Designing a Minibinder for a MarR Family Regulator

A histidine stood where a strand gave way to a helix rich in alanine and glutamate, marking the binding site on the target, a DNA-binding MarR family transcriptional regulator from Actinomycetes.

Target sequence: MGEFVATEERRKSLLEALGAAAREQGDLTVRHRDVMGARLGLGPTEEKTLDLLRRSGPLTAGEIAQRAGLAPATVSGLIDRLEGKWLVRRVRDLTDRRRVIVEINHERLAGFAELFEPYAAALERVYAHYTDDELAVILDWVHRSTAAQAEAVRALAGE

Starting minibinder, 91 residues: DDDDDFEFLDSYDVNDAFQIVFFAYLSAKREARRTGDREVARRALRRADRIAEKALRFLERKKPNPLNLLASLRRFAGILRKKAEKAIAAQ

This is the structural model for those sequences.
Amino acid sequence: MGEFVATEERRKSLLEALGAAAREQGDLTVRHRDVMGARLGLGPTEEKTLDLLRRSGPLTAGEIAQRAGLAPATVSGLIDRLEGKWLVRRVRDLTDRRRVIVEINHERLAGFAELFEPYAAALERVYAHYTDDELAVILDWVHRSTAAQAEAVRALAGE
Amino acid sequence: DDDDDFEFLDSYDVNDAFQIVFFAYLSAKREARRTGDREVARRALRRADRIAEKALRFLERKKPNPLNLLASLRRFAGILRKKAEKAIAAQ
């Protein structure tokens, strides 16, 4: 009885701590993106577009407009600004050479790798604290919690 | 194959393949700077090359119309590889 109650209190405390830690990590992820965007002179729409290209790979302007919910004229100007900053490139679509696609400028992106090196080293040290089985459990939690959050976002957006 | 780096990728997007390649070559570059031993560093680079090739094959299998994605990932890997080679040569 006492052990069962103490176990329930520990579980409740741990779940509250996980929730708080996850919110803090999410806040830092947003701040990290904002700092990088500011360093590159990016507005919110430009950052959103780069993020879309990172997740999806190369896209046509029409595909960008559709996925970002933006008017075609807005997207054209946006691509021009990003290209002027050397952050994206227009290249020919290899599957249909009459078409133009937009991709991340990989030379520019690779130049930022040096800025992330200290963070990557810190992460390697963090992972070294765990066994492979422990890392697998952490990965499972990240996948499940991400899926739950994605569903909540869709519900709020009216999907 | 002596590496299961892609065991958990079945549900991941394009960004995961790019991040795996990014961290593979970053790891090789860091090993080159840490060790000072060119042979150890070159082995790390060859491991990164193998990871990059697996990422390319993964995208080829998993994505419809992968040509643009593969070309994009090859360009990225090539740039990162040059940076790692430069770090090895500086030892």

Nothing was tested at the bench; all structures and effects on binding were computed.

The binder's F18 (helix 1) and F76 (helix 3) both rested on that histidine, target H106. Each round mutated the incumbent, the best binder so far.

Round 1. According to the prediction, D13T, R30E, L67P and A87V made the binder worse at holding the target. No reliable placement emerged, so only the old contacts offered clues. R30E put a negative charge where arginine had paired with target E124, and proline may have disturbed helix 3 where L67 had touched target L94 and T95. The set was dropped.

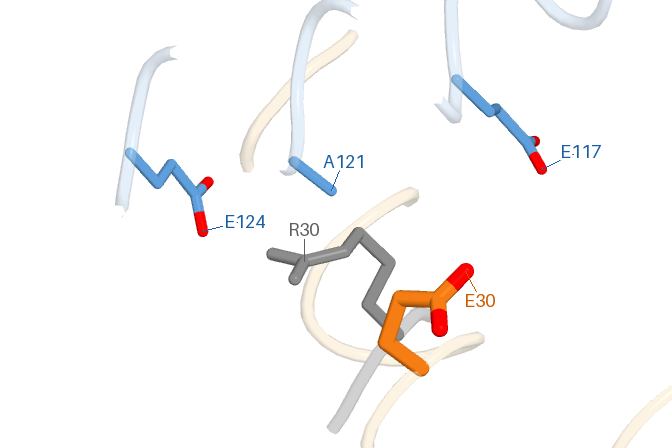
R30E is shown near target E117, A121 and E124, with the old side chain gray, the new one orange and target residues blue. The close-ups each come from a single predicted structure, whose polar contacts are dashed; the discussion ignores those that don't recur across predictions.

Round 2. Following I79V, the modelled complex was about equally stable. Valine, one carbon smaller, still reached target E107 from helix 3 but lost target A110, apparently at little cost. The starting design remained the incumbent.

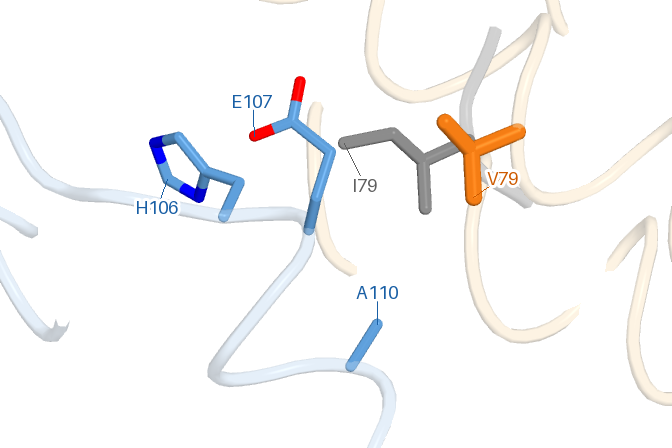
I79V is shown with target H106, E107 and A110.

Round 3. The L69A variant's predicted affinity increased. Leucine in helix 3 had pressed against target P58, which alanine only grazed. Elsewhere, binder D10 reached target H143, V14 met target G57, and N15 formed a backbone hydrogen bond with target R54. Removing bulk may have let the binder settle more closely. L69A was carried forward.

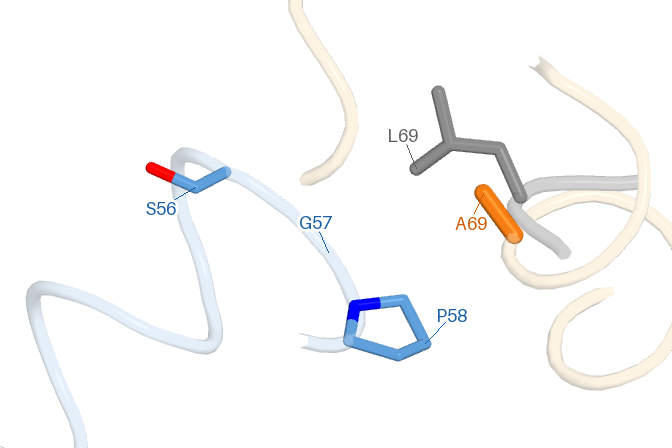
L69A is shown with target S56, G57 and P58.

Round 4. Modelled together, L26F, N68H, F76V and K83R appeared to impair binding severely, and were discarded. The variant had no dependable pose. Plausible costs included N68's hydrogen bonds to target D93 and the L94 backbone, and F76's cover over target H106 and A110, but no mutation could be singled out.

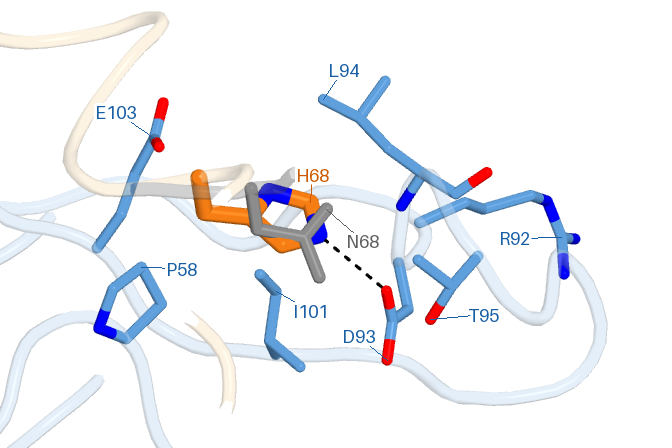
N68H is shown with target P58, D93, L94 and I101.

Round 5. As I read the prediction, I79V on the new incumbent was a non-event for binding. Valine again kept target E107 and gave up A110, while binder R30 slipped off target A121. Isoleucine stayed.

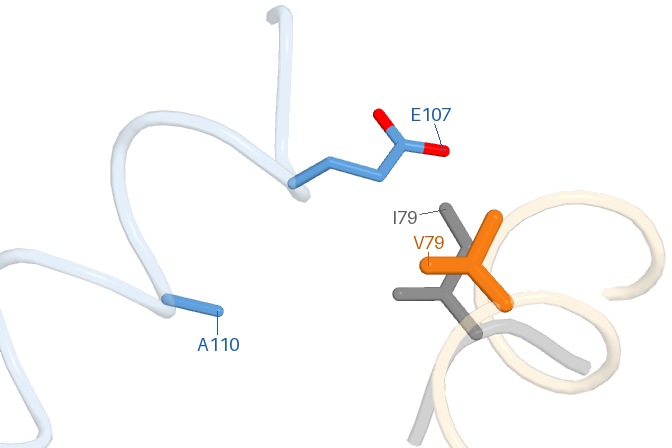
I79V is shown with target E107 and A110.

Round 6. When it came to D13A, R75F, I79R and L80E, predicted binding got far worse, and none was kept. The complex could not be placed with confidence. D13 had formed a salt bridge with target R55, as had R75 with target E103, while I79 and L80 had covered target A110. Removing paired charges and putting new ones beside a methyl group could both have hurt.

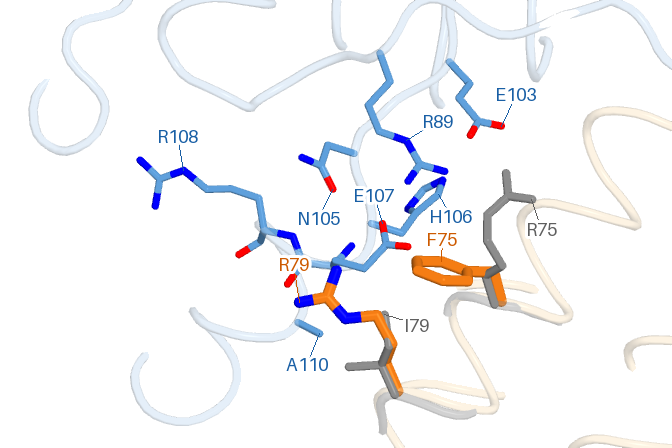
I79R and R75F, laid onto the earlier design's pose, are shown with target R89, E103, E107 and A110.

Round 7. According to the prediction, R75M alone made the binder far worse at holding the target, with no trustworthy pose. Methionine removed a possible repulsion from target R89, but also the salt bridge to target E103. The attraction seemed to matter more, and R75 stayed in helix 3.

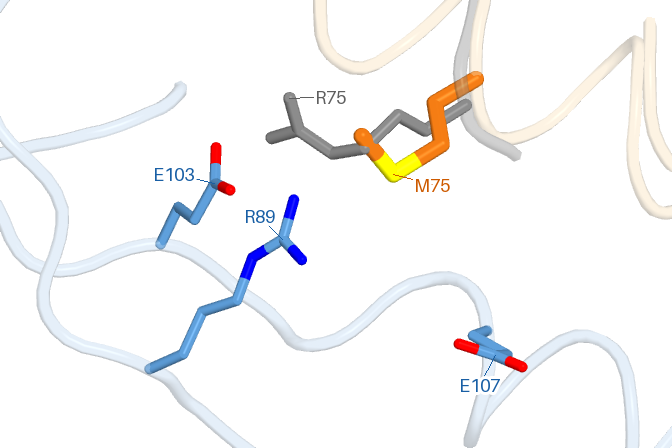
R75M is shown with target R89, E103 and E107.

Round 8. Following S72R, the computed complex was far less stable, and its geometry uncertain. The small helix 3 serine had hydrogen-bonded to target E103. Arginine might have seemed a natural partner for glutamate, but probably lacked room there. Serine was retained.

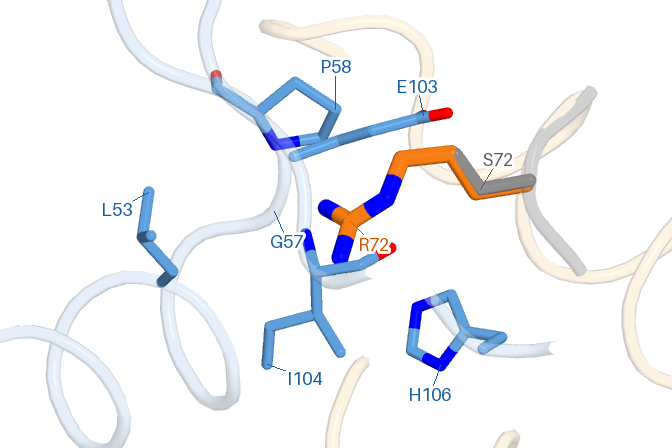
S72R, laid onto the earlier design's pose, is shown with target P58, E103 and H106.

Round 9. With L9R, N15D and N65R, predicted affinity was roughly maintained. In the binder's opening loop, R9 hydrogen-bonded to target H143, whereas leucine had lacked a steady partner. D15 kept the backbone bond to target R54 but left R55, and position 65 still made no lasting contact. Packing gained by F23, R30 and F76 may have been offset by losses at F8, D10 and V14. The incumbent stood.

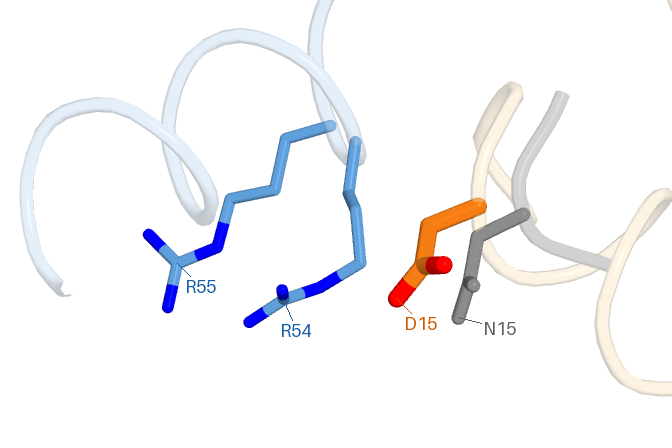
N15D is shown with target R54 and R55.

Round 10. Modelled next were L9R, N15D and K29Q, which appeared to enhance binding. R9 again engaged target H143, and D15 set a negative charge near target R54. In helix 1, Q29 replaced lysine's salt bridge to target E114 with a hydrogen bond, while L26 gained target F116 and F23 moved from target A120 to Y119. This set differed from round 9 at both 29 and 65, so K29Q could not take sole credit. All three mutations were carried forward.

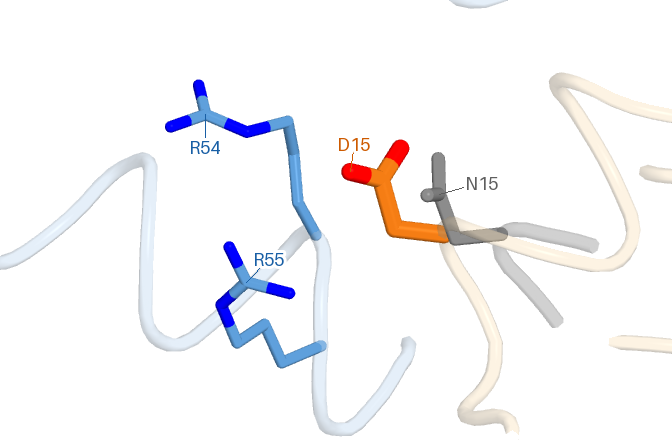
N15D is shown beside target R54 and R55.

Round 11. On my reading of the model, L26Y, R33E and F76N were a large loss for binding. Y26 kept target A113 but lost F116 and E117, and reversing the charge at 33 broke the salt bridge to target E117. N76 found hydrogen bonds to target R89 and the H106 backbone but left A110. The new polar contacts apparently could not repay the losses, and the set was rejected.

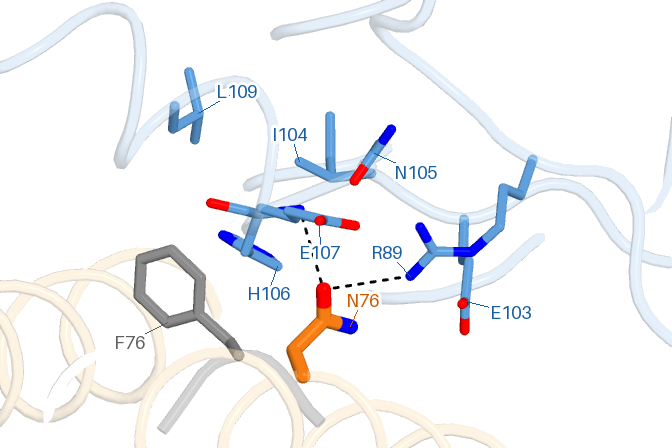
F76N is shown with target R89, H106 and L109.

Round 12. As for R75H, predicted binding got far worse. Arginine had formed salt bridges with target E103 and E107; histidine, shorter and mostly neutral, merely brushed E107. Together with R75M, this suggested that the position needed both reach and positive charge. R75 stayed.

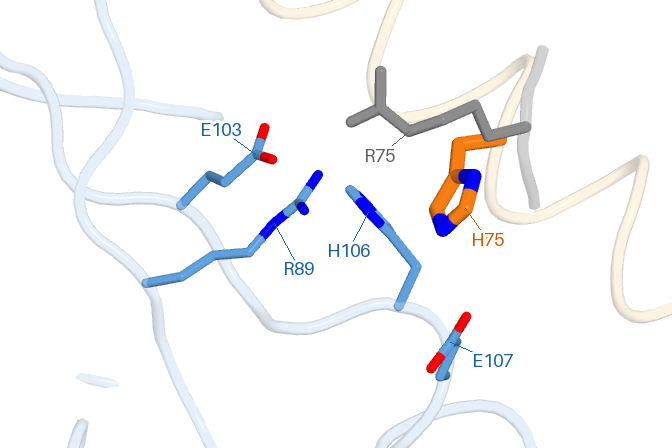
R75H is shown with target R89, E103 and E107.

Round 13. By the prediction, F22Y made the binder worse at holding the target. Phenylalanine in helix 1 had lain against target A113 and F116, whereas tyrosine shifted to A110, and binder F23 and L26 lost their aromatic partners. The added hydroxyl was probably too bulky or polar for this patch. The incumbent was unchanged.

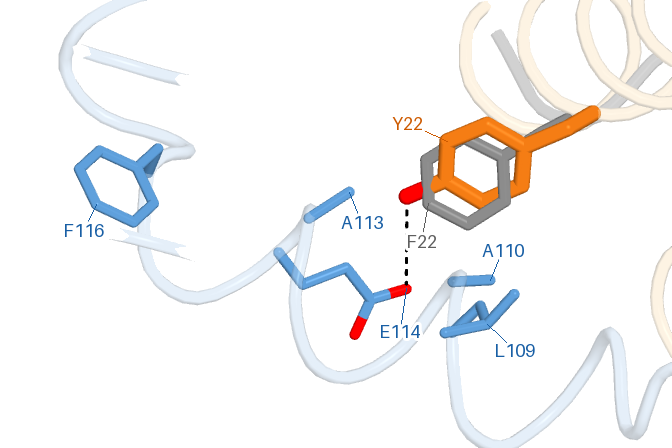
F22Y is shown with target A110, A113 and F116.

Round 14. Following F23M, R34E, N68I and Q91A, the modelled complex was far less stable. M23 touched target A120 instead of Y119, and E34 lost arginine's salt bridge to target E124. I68 still met target P58 and I101 but lost the hydrogen bonds to D93 and L94. Binder position 91 had no steady partner either way. The polar losses were plausible causes, though none was isolated, and the set was dropped.

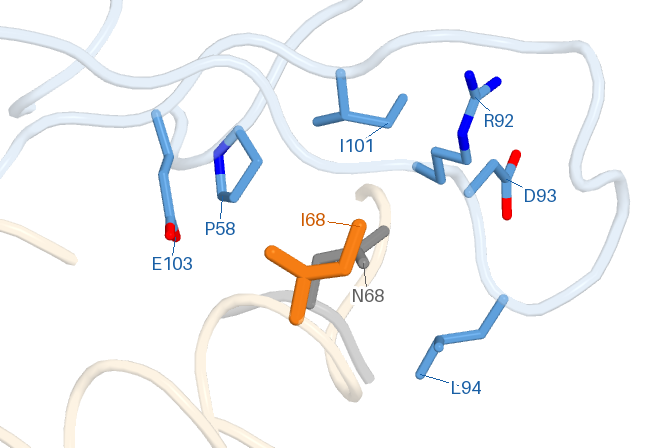
N68I is shown with target P58, D93, L94 and I101.

Round 15. With F22L, Q29R, N65R and P66L, predicted affinity increased. L22 preserved the nonpolar contact with target A113 and F116, and R29 exchanged glutamine's hydrogen bond for salt bridges to target E114 and E117. In the loop before helix 3, R65 lost a hydrogen bond to target T95, while L66 newly skimmed target S56 and P58. Binder N68 also switched a hydrogen bond from target D93 to the R92 backbone. R29 offered an appealing explanation but was never tested alone. All four were carried forward.

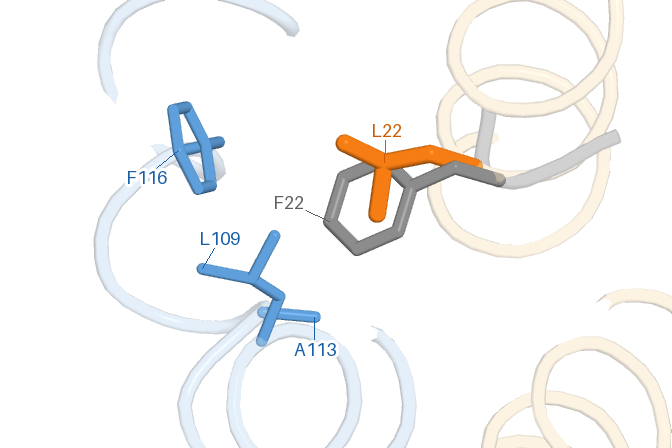
F22L is shown with target L109, A113 and F116.

Round 16. Modelled as a set, V40L, N68I and I79V appeared to impair binding greatly. Position 40, in helix 2, remained off the interface, and V79 kept target A110 but lost E107. I68 lay against target P58, V91, I101 and E103, yet gave up the hydrogen bonds to the target backbone at R92 and L94. None was kept.

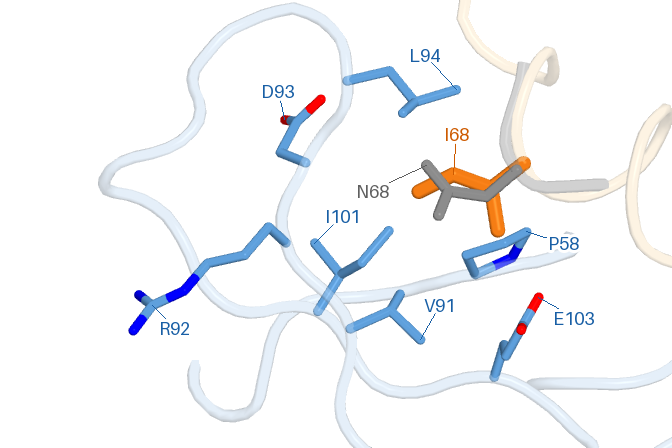
N68I is shown with target V91, R92, L94 and I101.

Round 17. As I saw the prediction, N68I alone was a loss for binding. Isoleucine touched target P58 and I101, but its side chain could not hydrogen-bond to the backbone, a likely cost, and binder L67 lost target L94. The drop was smaller than in round 16, suggesting that the other mutations there had added harm. N68 stayed.

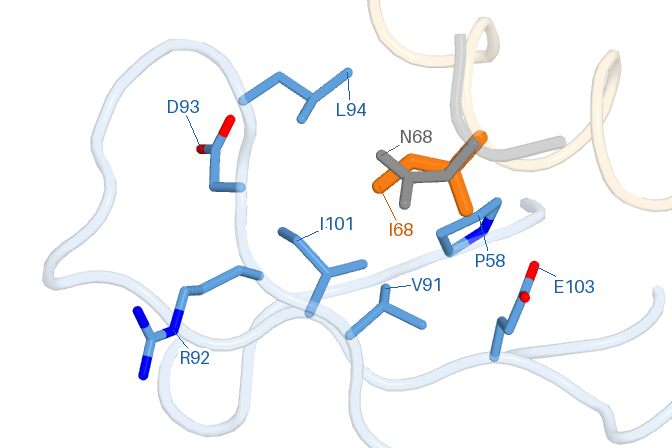
N68I is shown with target P58, R92, L94 and I101.

The best design overall came from round 15 and was predicted to bind far better than the start. It carried L9R, N15D, F22L, K29R, N65R, P66L and L69A.

Final sequence: DDDDDFEFRDSYDVDDAFQIVLFAYLSARREARRTGDREVARRALRRADRIAEKALRFLERKKPRLLNALASLRRFAGILRKKAEKAIAAQ

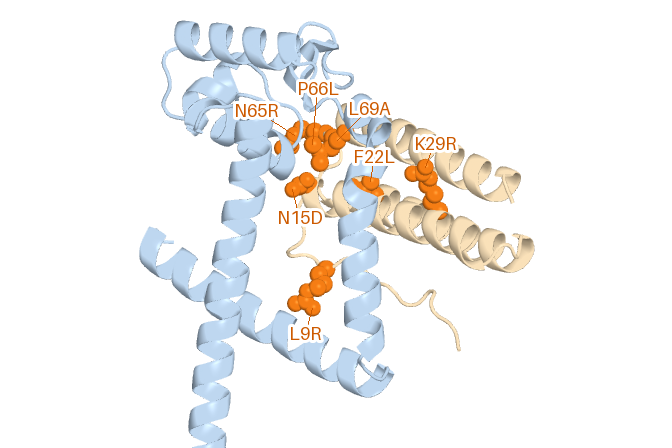
The final complex is shown with the target pale blue, the binder pale orange and side chains that differ from the start as orange spheres.

In helix 1, the predictions favored nonpolar side chains at 18, 22, 23 and 26 against target H106, A113, F116 and Y119. Arginines at 29, 30 and 33 met target E114, E117 and E124, although glutamine also served at 29. Nearer the binder's N-terminus, R9 engaged target H143, and residues 13 to 15 held target R54 and R55 through charge and backbone hydrogen bonds.

In helix 3, they favored a hydrogen-bonding asparagine at 68, small residues at 69 and 72, and a long, positive side chain at 75 facing target E103 and E107. Nonpolar residues at 76, 79 and 80 covered target A110, with valine tolerated at 79 as a lone change.

Single mutations argued against tyrosine at 22, isoleucine at 68, arginine at 72 and loss of charge at 75. Combined mutations warned, less certainly, against placing glutamate opposite the target's glutamates or polar groups over its alanines.